Researcher: The target is a STAS domain-containing protein from Chloroflexota: MSDSESSICLHPNGYIEVIFRGVVRSSRLAELIEEAQRLSEKYSSINVLIDGRNGATSRTARSFSTMMRMGRFPNVTQLIILTTDDPARIDAIRGPGVVTSILTSALGFRPIYTSDEAEARRLAAKK

The starting nanobody, numbered sequentially along its chain, is: QVQLQESGGGLVQAGGSLRLSCAASGSISNIRVMGWYRQAPGKQRELVAAITSDGFTVYANSVKGRFTISRDNAANTVYLQMNSLKPEDTAVYYCNVMQMVLPRRRQGYWGQGTQVTVSS

Modelled complex:
């Protein structure tokens, strides 16, 4: 599964939806960051849902430095991380993606983690 | 506002070791990330290793298993232990610090750089 299948959009319910597929390399990460910034700048406050059930960012210094250089999200209020509840798949794909680790440890977000898709979408749609 | 004092660079033979240090002083509250970048002549500056205040670390693939980053939070000092050095590690090494000054507002600081030269 190619990281080109990862996507980002403004969801009809008023949040940014990021879907990771496969191992997201730093070049694809930069594209997703740019689009997240473009989508979020239209709002004074917006939530982001990251669906990481079937993908994650690569754990490399290049991905870390990309996020540190480019990752400015002043209008993002809440970050929701949708994960898998399968313990074997959690270990294989959930290991801290560099993006989620940077967002929490470096940039000070306090994301909500859930494996319940309906809950994740409800939380993301909250104003 | 934040001053950085780097030390530990120099000339070493291949296979040798060096330990870089970078102490932060001044207005040092809420330093979230400390790390090391390097730049060889004709190349872009690249991240070597970084460590967050809660201990998350990342390394360039070219240095994994040979370099270790560590942090003394009480001294506001970051260290890079560099073992099994190779000529391709030759570069100017820069300390980098990221401070959160307001919610999600960040400010970065760079050291002056210290030369590491690894002879064959």
């Amino acid at each position: 599964m190619s990281d080109s299948e990862s996507s980002i959009c403004l969801h009809p319910n008023g949040y940014i939806e990021v879907i990771f597929r496969g191992v997201v390399r730093s070049s694809r990460l930069a594209e997703l960051i740019e689009e997240a910034q473009r989508l979020s700048e239209k709002y004074s406050s917006i939530n982001v849902l990251i669906d990481g059930r079937n993908g994650a960012t690569s754990r490399t210094a290049r991905s870390f430095s990309t996020m540190m250089r480019m990752g400015r999200f002043p209008n993002v209020t809440q970050l929701i991380i949708l994960t898998t509840d399968d313990p074997a798949r959690i270990d294989a794909i959930r290991g801290p993606g560099v993006v989620t680790s940077i967002l929490t440890s470096a940039l000070g977000f306090r994301p909500i983690y859930t494996s319940d898709e309906a809950e994740a979408r409800r939380l993301a749609a909250k104003k | 506002q934040v001053q950085l004092q780097e030390s530990g660079g120099g000339l070493v033979q291949a296979g040798g070791s060096l330990r870089l240090s970078c102490a932060a002083s001044g207005s040092i509250s809420n330093i979230r990330v400390m790390g090391w970048y390097r730049q060889a002549p004709g190349k872009q500056r690249e991240l070597v290793a970084a460590i967050t205040s809660d201990g998350f670390t990342v390394y360039a693939n070219s240095v994994k298993g040979r370099f270790t980053i560590s942090r003394d939070n009480a001294a506001n000092t970051v260290y890079l232990q560099m073992n099994s050095l190779k000529p391709e590690d030759t570069a100017v090494y820069y300390c980098n610090v990221m401070q959160m000054v307001l919610p999600r507002r960040r400010q970065g600081y760079w050291g002056q750089g210290t030369q590491v030269t690894v002879s064959s």

Modeller: All structures and binding effects here are computed, not measured.

Researcher: The first trial gives the binder tyrosine in place of Phe56, valine in place of Arg105 and asparagine in place of Arg106. If built, would it beat the starting design?

Modeller: Most likely, yes. In CDR3, Arg106 hydrogen-bonds to the target's backbone but lies near the like charge of target Arg72. Asn106 instead bonds to Arg72 through its own backbone, and to the backbone of target Ala106. Val105 gains contact with target Pro74, while the CDR2 ring at 56 trades target Arg59 and Phe64 for Val98. Less repulsion may help, though no mutation is isolated. All three carry forward as the current lead.

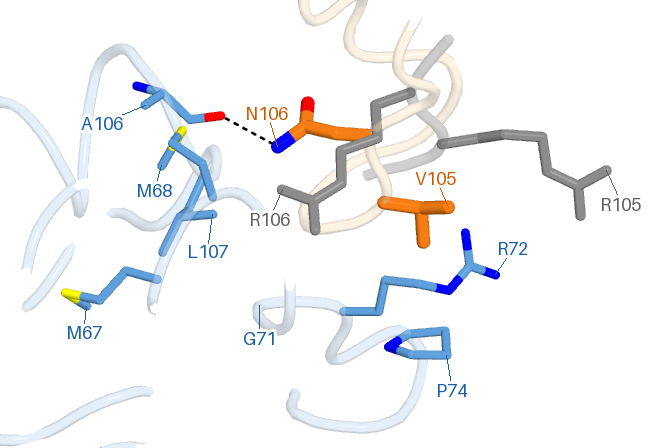
Asparagine in place of Arg106 and valine in place of Arg105, with old side chains gray, new ones orange, and target residues including Arg72 and Pro74 blue. Throughout, dashed lines are the polar contacts of just the one model drawn; the text goes by what most predictions agree on, which may be fewer bonds.

Researcher: How would phenylalanine in place of Arg32 and glycine in place of Arg104 change the interaction?

Modeller: They would be expected to weaken it greatly, leaving no reliable pose. In the current lead, Arg32 in CDR1 hydrogen-bonds to the backbone of target Ser105, and Arg104 rests against target Phe73 and Phe109. Either loss could be responsible.

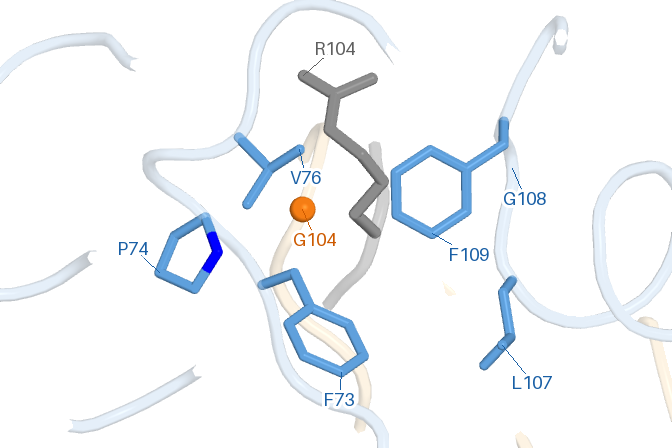
Glycine in place of Arg104, overlaid on the earlier pose near target Phe73 and Phe109.

Researcher: Does the variant with glycine in place of Met100 outperform the current lead?

Modeller: Yes, it is predicted to, and it becomes the current lead. Met100 in CDR3 touches target Gly108, whereas glycine makes no lasting contact. The contacts don't explain the gain; perhaps the loop settles more easily without that bulk.

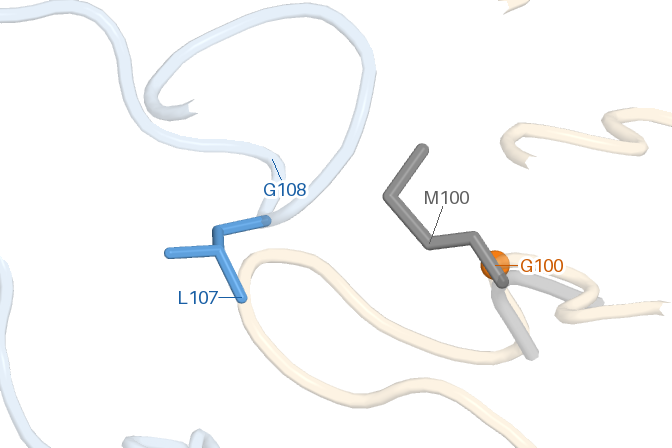
Glycine in place of Met100, beside target Leu107 and Gly108.

Researcher: How would you rate tyrosine in place of Arg32, asparagine in place of Ser53 and arginine in place of Tyr56?

Modeller: Very harmful, most likely, and the binder cannot be placed with confidence. Beforehand, Arg32 lies against target Ser105 and Ala106, Ser53 grazes that serine, and Tyr56 covers target Val98, Ser101 and Ile102. A charge may suit that largely nonpolar patch poorly, but the three effects are entangled.

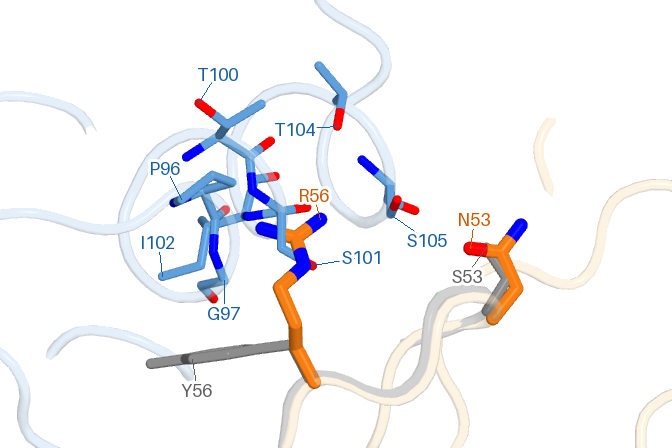
Arginine in place of Tyr56 and asparagine in place of Ser53, overlaid on the earlier pose near target Ser101, Ile102 and Ser105.

Researcher: Is serine in place of Arg32, with phenylalanine in place of Val105, a gain, a loss or neutral?

Modeller: A large predicted loss, with a different pose. Position 32 moves from target Ser105 and Ala106 to Arg59, Thr60, Ala61 and Phe64. Binder position 105 leaves target Arg72 and Pro74 to hydrogen-bond through its backbone to Arg59. These new contacts reflect a displaced binder.

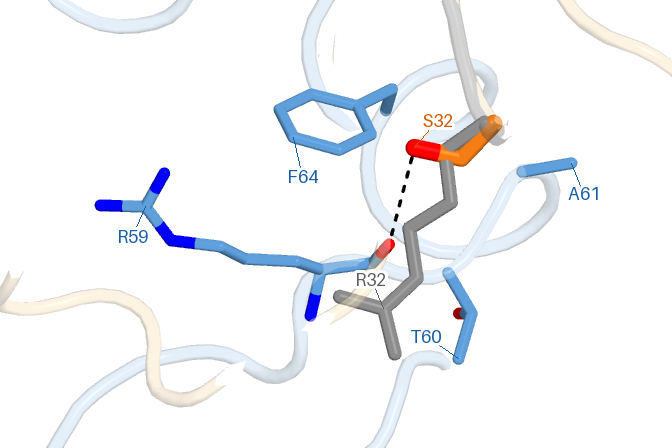
Serine in place of Arg32 near target Arg59 and Phe64, with the old binder overlaid on the new pose.

Researcher: What are glutamine in place of Arg32 and glutamate in place of Asp54 likely to do to binding?

Modeller: Likely diminish it sharply, with no dependable pose. Asp54 in CDR2 hydrogen-bonds to Ser101 and Ser105 on a target helix. Glutamate may be too long for that arrangement, while glutamine lacks arginine's charge and reach.

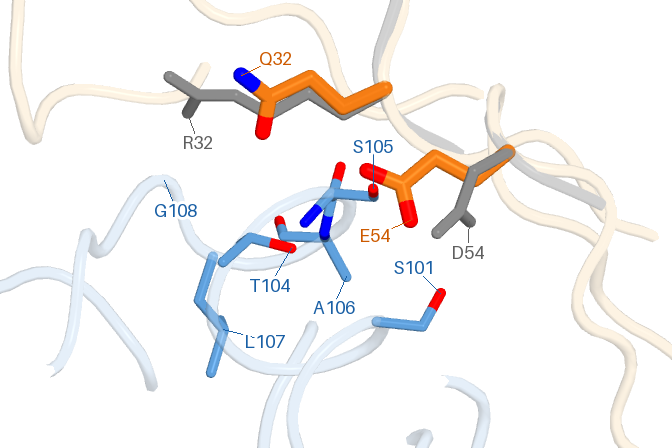
Glutamine in place of Arg32 and glutamate in place of Asp54, overlaid on the earlier pose near target Ser101 and Ser105.

Researcher: Would a variant with glycine in place of Ser53, histidine in place of Arg104 and serine in place of Val105 beat the current lead?

Modeller: Probably not; they'd be about even, so the current lead stays. Gly53 gives up only a marginal contact. His104 keeps the backbone pairing with target Phe73, losing target Val76 but bonding to the backbone of Leu107. The new serine exchanges target Pro74 for a bond to Phe73's backbone. Gains and losses may cancel.

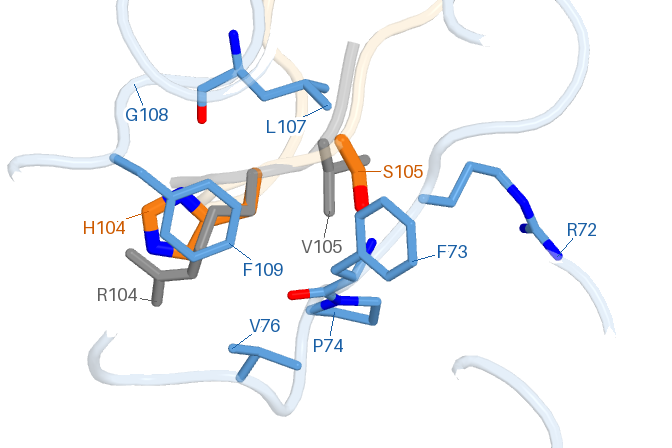
Histidine in place of Arg104 and serine in place of Val105, near target Arg72, Phe73 and Leu107.

Researcher: How would leucine in place of Arg32 and arginine in place of Tyr56 change the interaction?

Modeller: They would weaken it severely, by prediction, and no convincing pose emerges. Leucine offers no polar tip near target Ser105 and Ala106, and arginine again replaces the ring lying on target Val98 and Ile102. Either could matter.

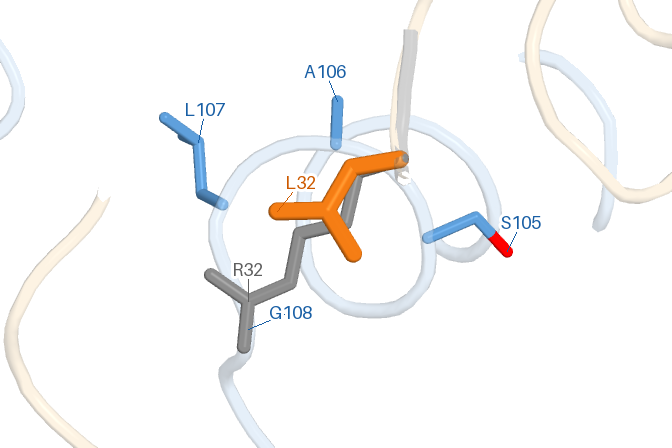
Leucine in place of Arg32, overlaid on the earlier pose near target Ser105 and Ala106.

Researcher: Does arginine in place of Leu102, with glycine in place of Arg104, outperform the current lead?

Modeller: Yes, in the prediction, and both mutations carry forward. Leu102 has no stable contact, whereas Arg102 lies against target Pro74 and hydrogen-bonds to its backbone. Gly104 gives up side-chain packing but keeps the backbone pairing with target Phe73 and adds one with Leu107. Binder Arg32 also reaches that leucine's backbone. Since glycine is accommodated here, Phe32 becomes the likelier cause of the second trial's loss.

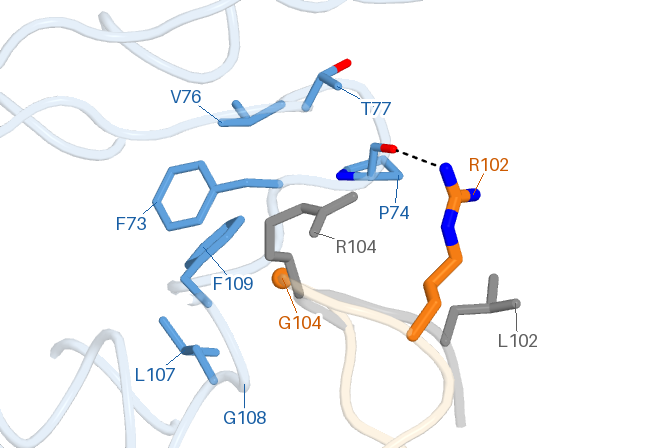
Glycine in place of Arg104 and arginine in place of Leu102, near target Phe73, Pro74 and Leu107.

Researcher: Rate phenylalanine in place of Arg32, glycine in place of Arg102 and arginine in place of Val105.

Modeller: Very harmful, most likely, with the pose left uncertain. The variant removes the arginines that bond to the backbones of target Leu107 and Pro74, along with the valine resting on that proline. Neither phenylalanine nor glycine has a side chain that can donate such bonds.

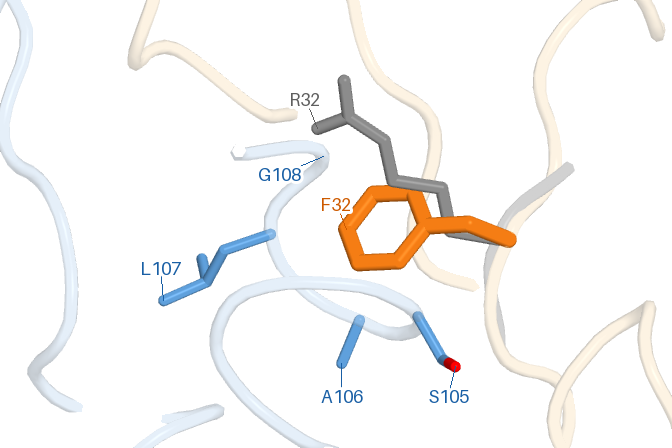
Phenylalanine in place of Arg32, overlaid on the earlier pose near target Ala106 and Leu107.

Researcher: Label glutamate in place of Gly104 as gain, loss or neutral.

Modeller: A large computed loss, without a trustworthy pose. Gly104 pairs with the backbones of target Phe73 and Leu107. Arginine and histidine both fit here in earlier designs, so size alone is an unlikely explanation. A negative charge may be unwelcome among backbone carbonyls and nonpolar side chains.

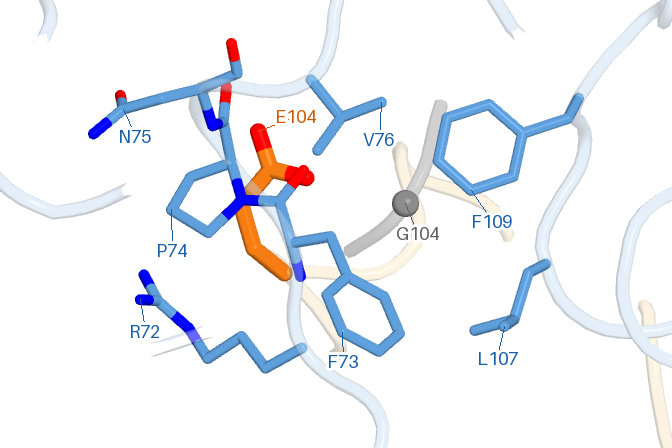
Glutamate in place of Gly104, overlaid on the earlier pose near target Phe73, Leu107 and Phe109.

Researcher: Would aspartate in place of Arg32, leucine in place of Tyr56 and isoleucine in place of Pro103 beat the current lead?

Modeller: Probably not; it would fall far short, with no clear placement. It reverses the charge beside target Leu107, removes the ring against target Phe64 and Ser101, and replaces the proline on target Phe109, which may also shape CDR3. Their separate costs are unknown.

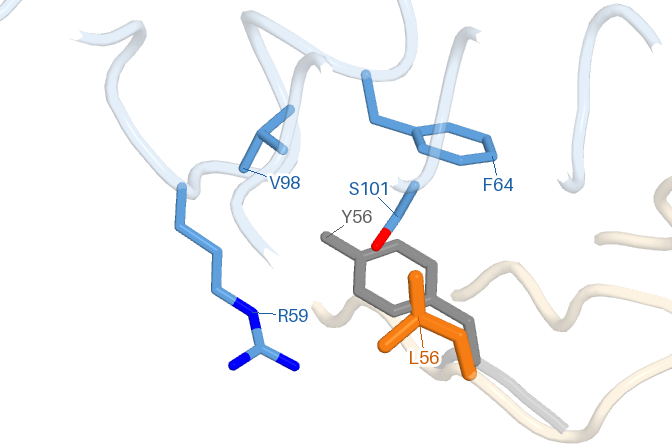
Leucine in place of Tyr56, overlaid on the earlier pose near target Phe64 and Ser101.

Researcher: How would glutamate in place of Met98 change the interaction?

Modeller: It is expected to weaken it greatly, and no reliable pose remains. Met98 in CDR3 nestles against Met68 on a target helix. This mutation stands alone, and the likely cost is burying a charge at a hydrophobic contact.

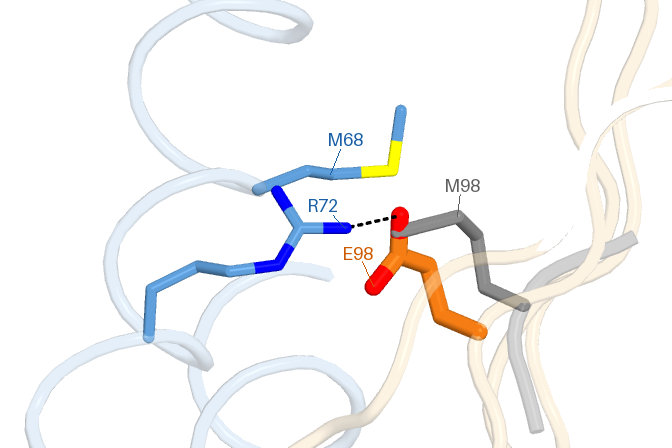
Glutamate in place of Met98, with target Met68 and Arg72.

Researcher: Does isoleucine in place of Arg32, with isoleucine in place of Thr57 and phenylalanine in place of Tyr59, outperform the current lead?

Modeller: No, it is predicted to underperform badly, with no settled pose. In CDR2, Thr57 and Tyr59 only brush target Arg59 and Ala61, respectively. Losing Arg32's bond to target Leu107 seems the likelier cause, though the other mutations could alter CDR2's shape.

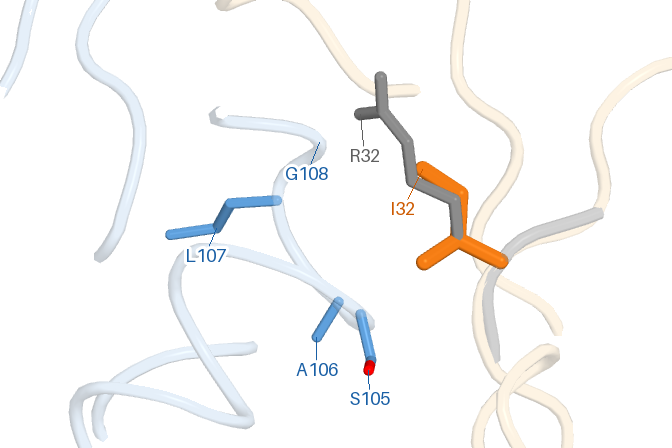
Isoleucine in place of Arg32, overlaid on the earlier pose near target Ala106 and Leu107.

Researcher: How do you rate leucine in place of Arg32, asparagine in place of Asp54 and methionine in place of Val105?

Modeller: Harmful, most likely. Asn54 still bonds to target Ser105, and Met105 still touches target Pro74. Leu32 keeps the packing against target Ala106 and Leu107 but loses the backbone hydrogen bond, which may outweigh contacts gained elsewhere. That Leu32 holds a pose here suggests Arg56 contributed to the loss when those two came together.

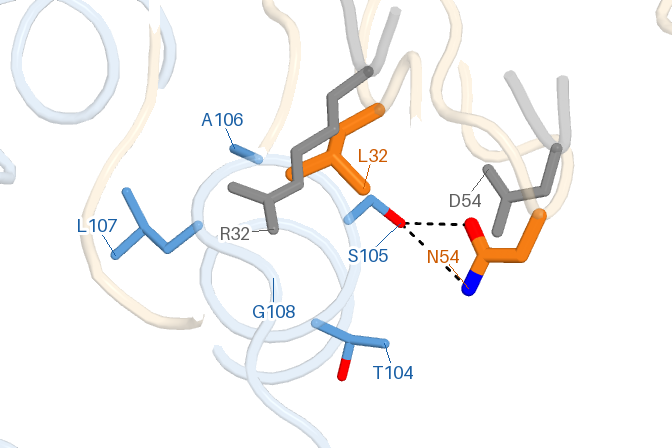
Leucine in place of Arg32 and asparagine in place of Asp54, near target Ser105, Ala106 and Leu107.

Researcher: Is phenylalanine in place of Tyr56 a gain, a loss or neutral?

Modeller: Neutral, as modelled, so tyrosine stays. Both rings lie against target Phe64 and Ser101, suggesting the hydroxyl adds little. Binder Arg102 loses its hydrogen bond to target Pro74 without evident cost.

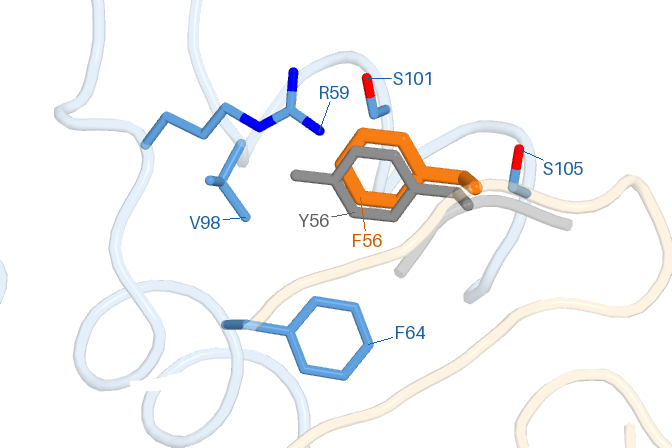
Phenylalanine in place of Tyr56, beside target Phe64 and Ser101.

Researcher: What are phenylalanine in place of Arg32 and glycine in place of Met98 likely to do to binding?

Modeller: Likely diminish it greatly, leaving no credible pose. Phenylalanine cannot reproduce arginine's bond to target Leu107, and glycine has no side chain to cover target Met68. Both losses may contribute.

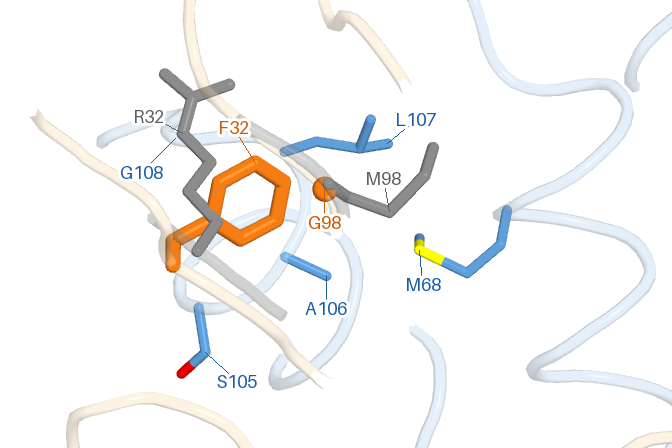
Phenylalanine in place of Arg32 and glycine in place of Met98, overlaid on the earlier pose near target Met68 and Leu107.

Researcher: Which design is best overall?

Modeller: The ninth trial's, which carries Tyr56, Gly100, Arg102, Gly104, Val105 and Asn106. It is predicted to bind far better than the start, with a confidently modelled interface. Its sequence is: QVQLQESGGGLVQAGGSLRLSCAASGSISNIRVMGWYRQAPGKQRELVAAITSDGYTVYANSVKGRFTISRDNAANTVYLQMNSLKPEDTAVYYCNVMQGVRPGVNQGYWGQGTQVTVSS

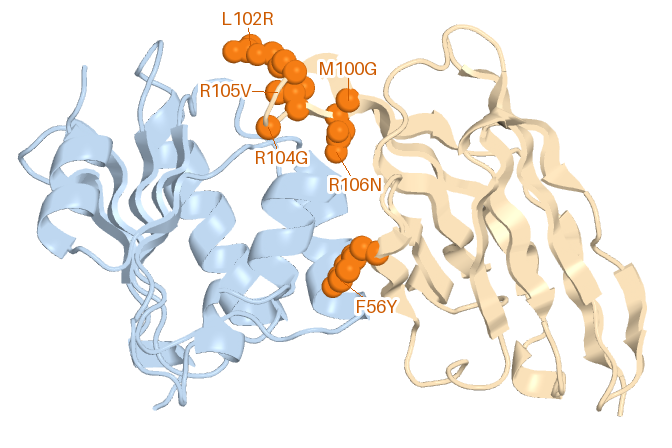
The whole final complex, with the target pale blue, the binder pale orange and side chains that differ from the start as orange spheres.

Researcher: What does this target want from a binder?

Modeller: The predictions favor nonpolar cover for the target helix bearing Phe64 and Met68, supplied by binder Val33, Leu47, Ala50, Val58, Met98 and either tyrosine or phenylalanine at 56. Nearby, a short polar side chain at binder 54 bonds to target Ser105.

They also favor hydrogen bonds to the target's backbone at Phe73, Ala106 and Leu107, made by binder Gly104, Asn106 and Arg32. Every variant replacing Arg32 fares worse, although none changes it alone. In CDR3, glycine at 100 helps by itself, while Arg102 and Val105, both against target Pro74, are supported only in combination with other mutations.

The predictions argue against glutamate at binder 98 or 104 and, less directly, against giving up the arginine at 32 or the aromatic ring at 56, or placing a positive charge at 106 beside target Arg72.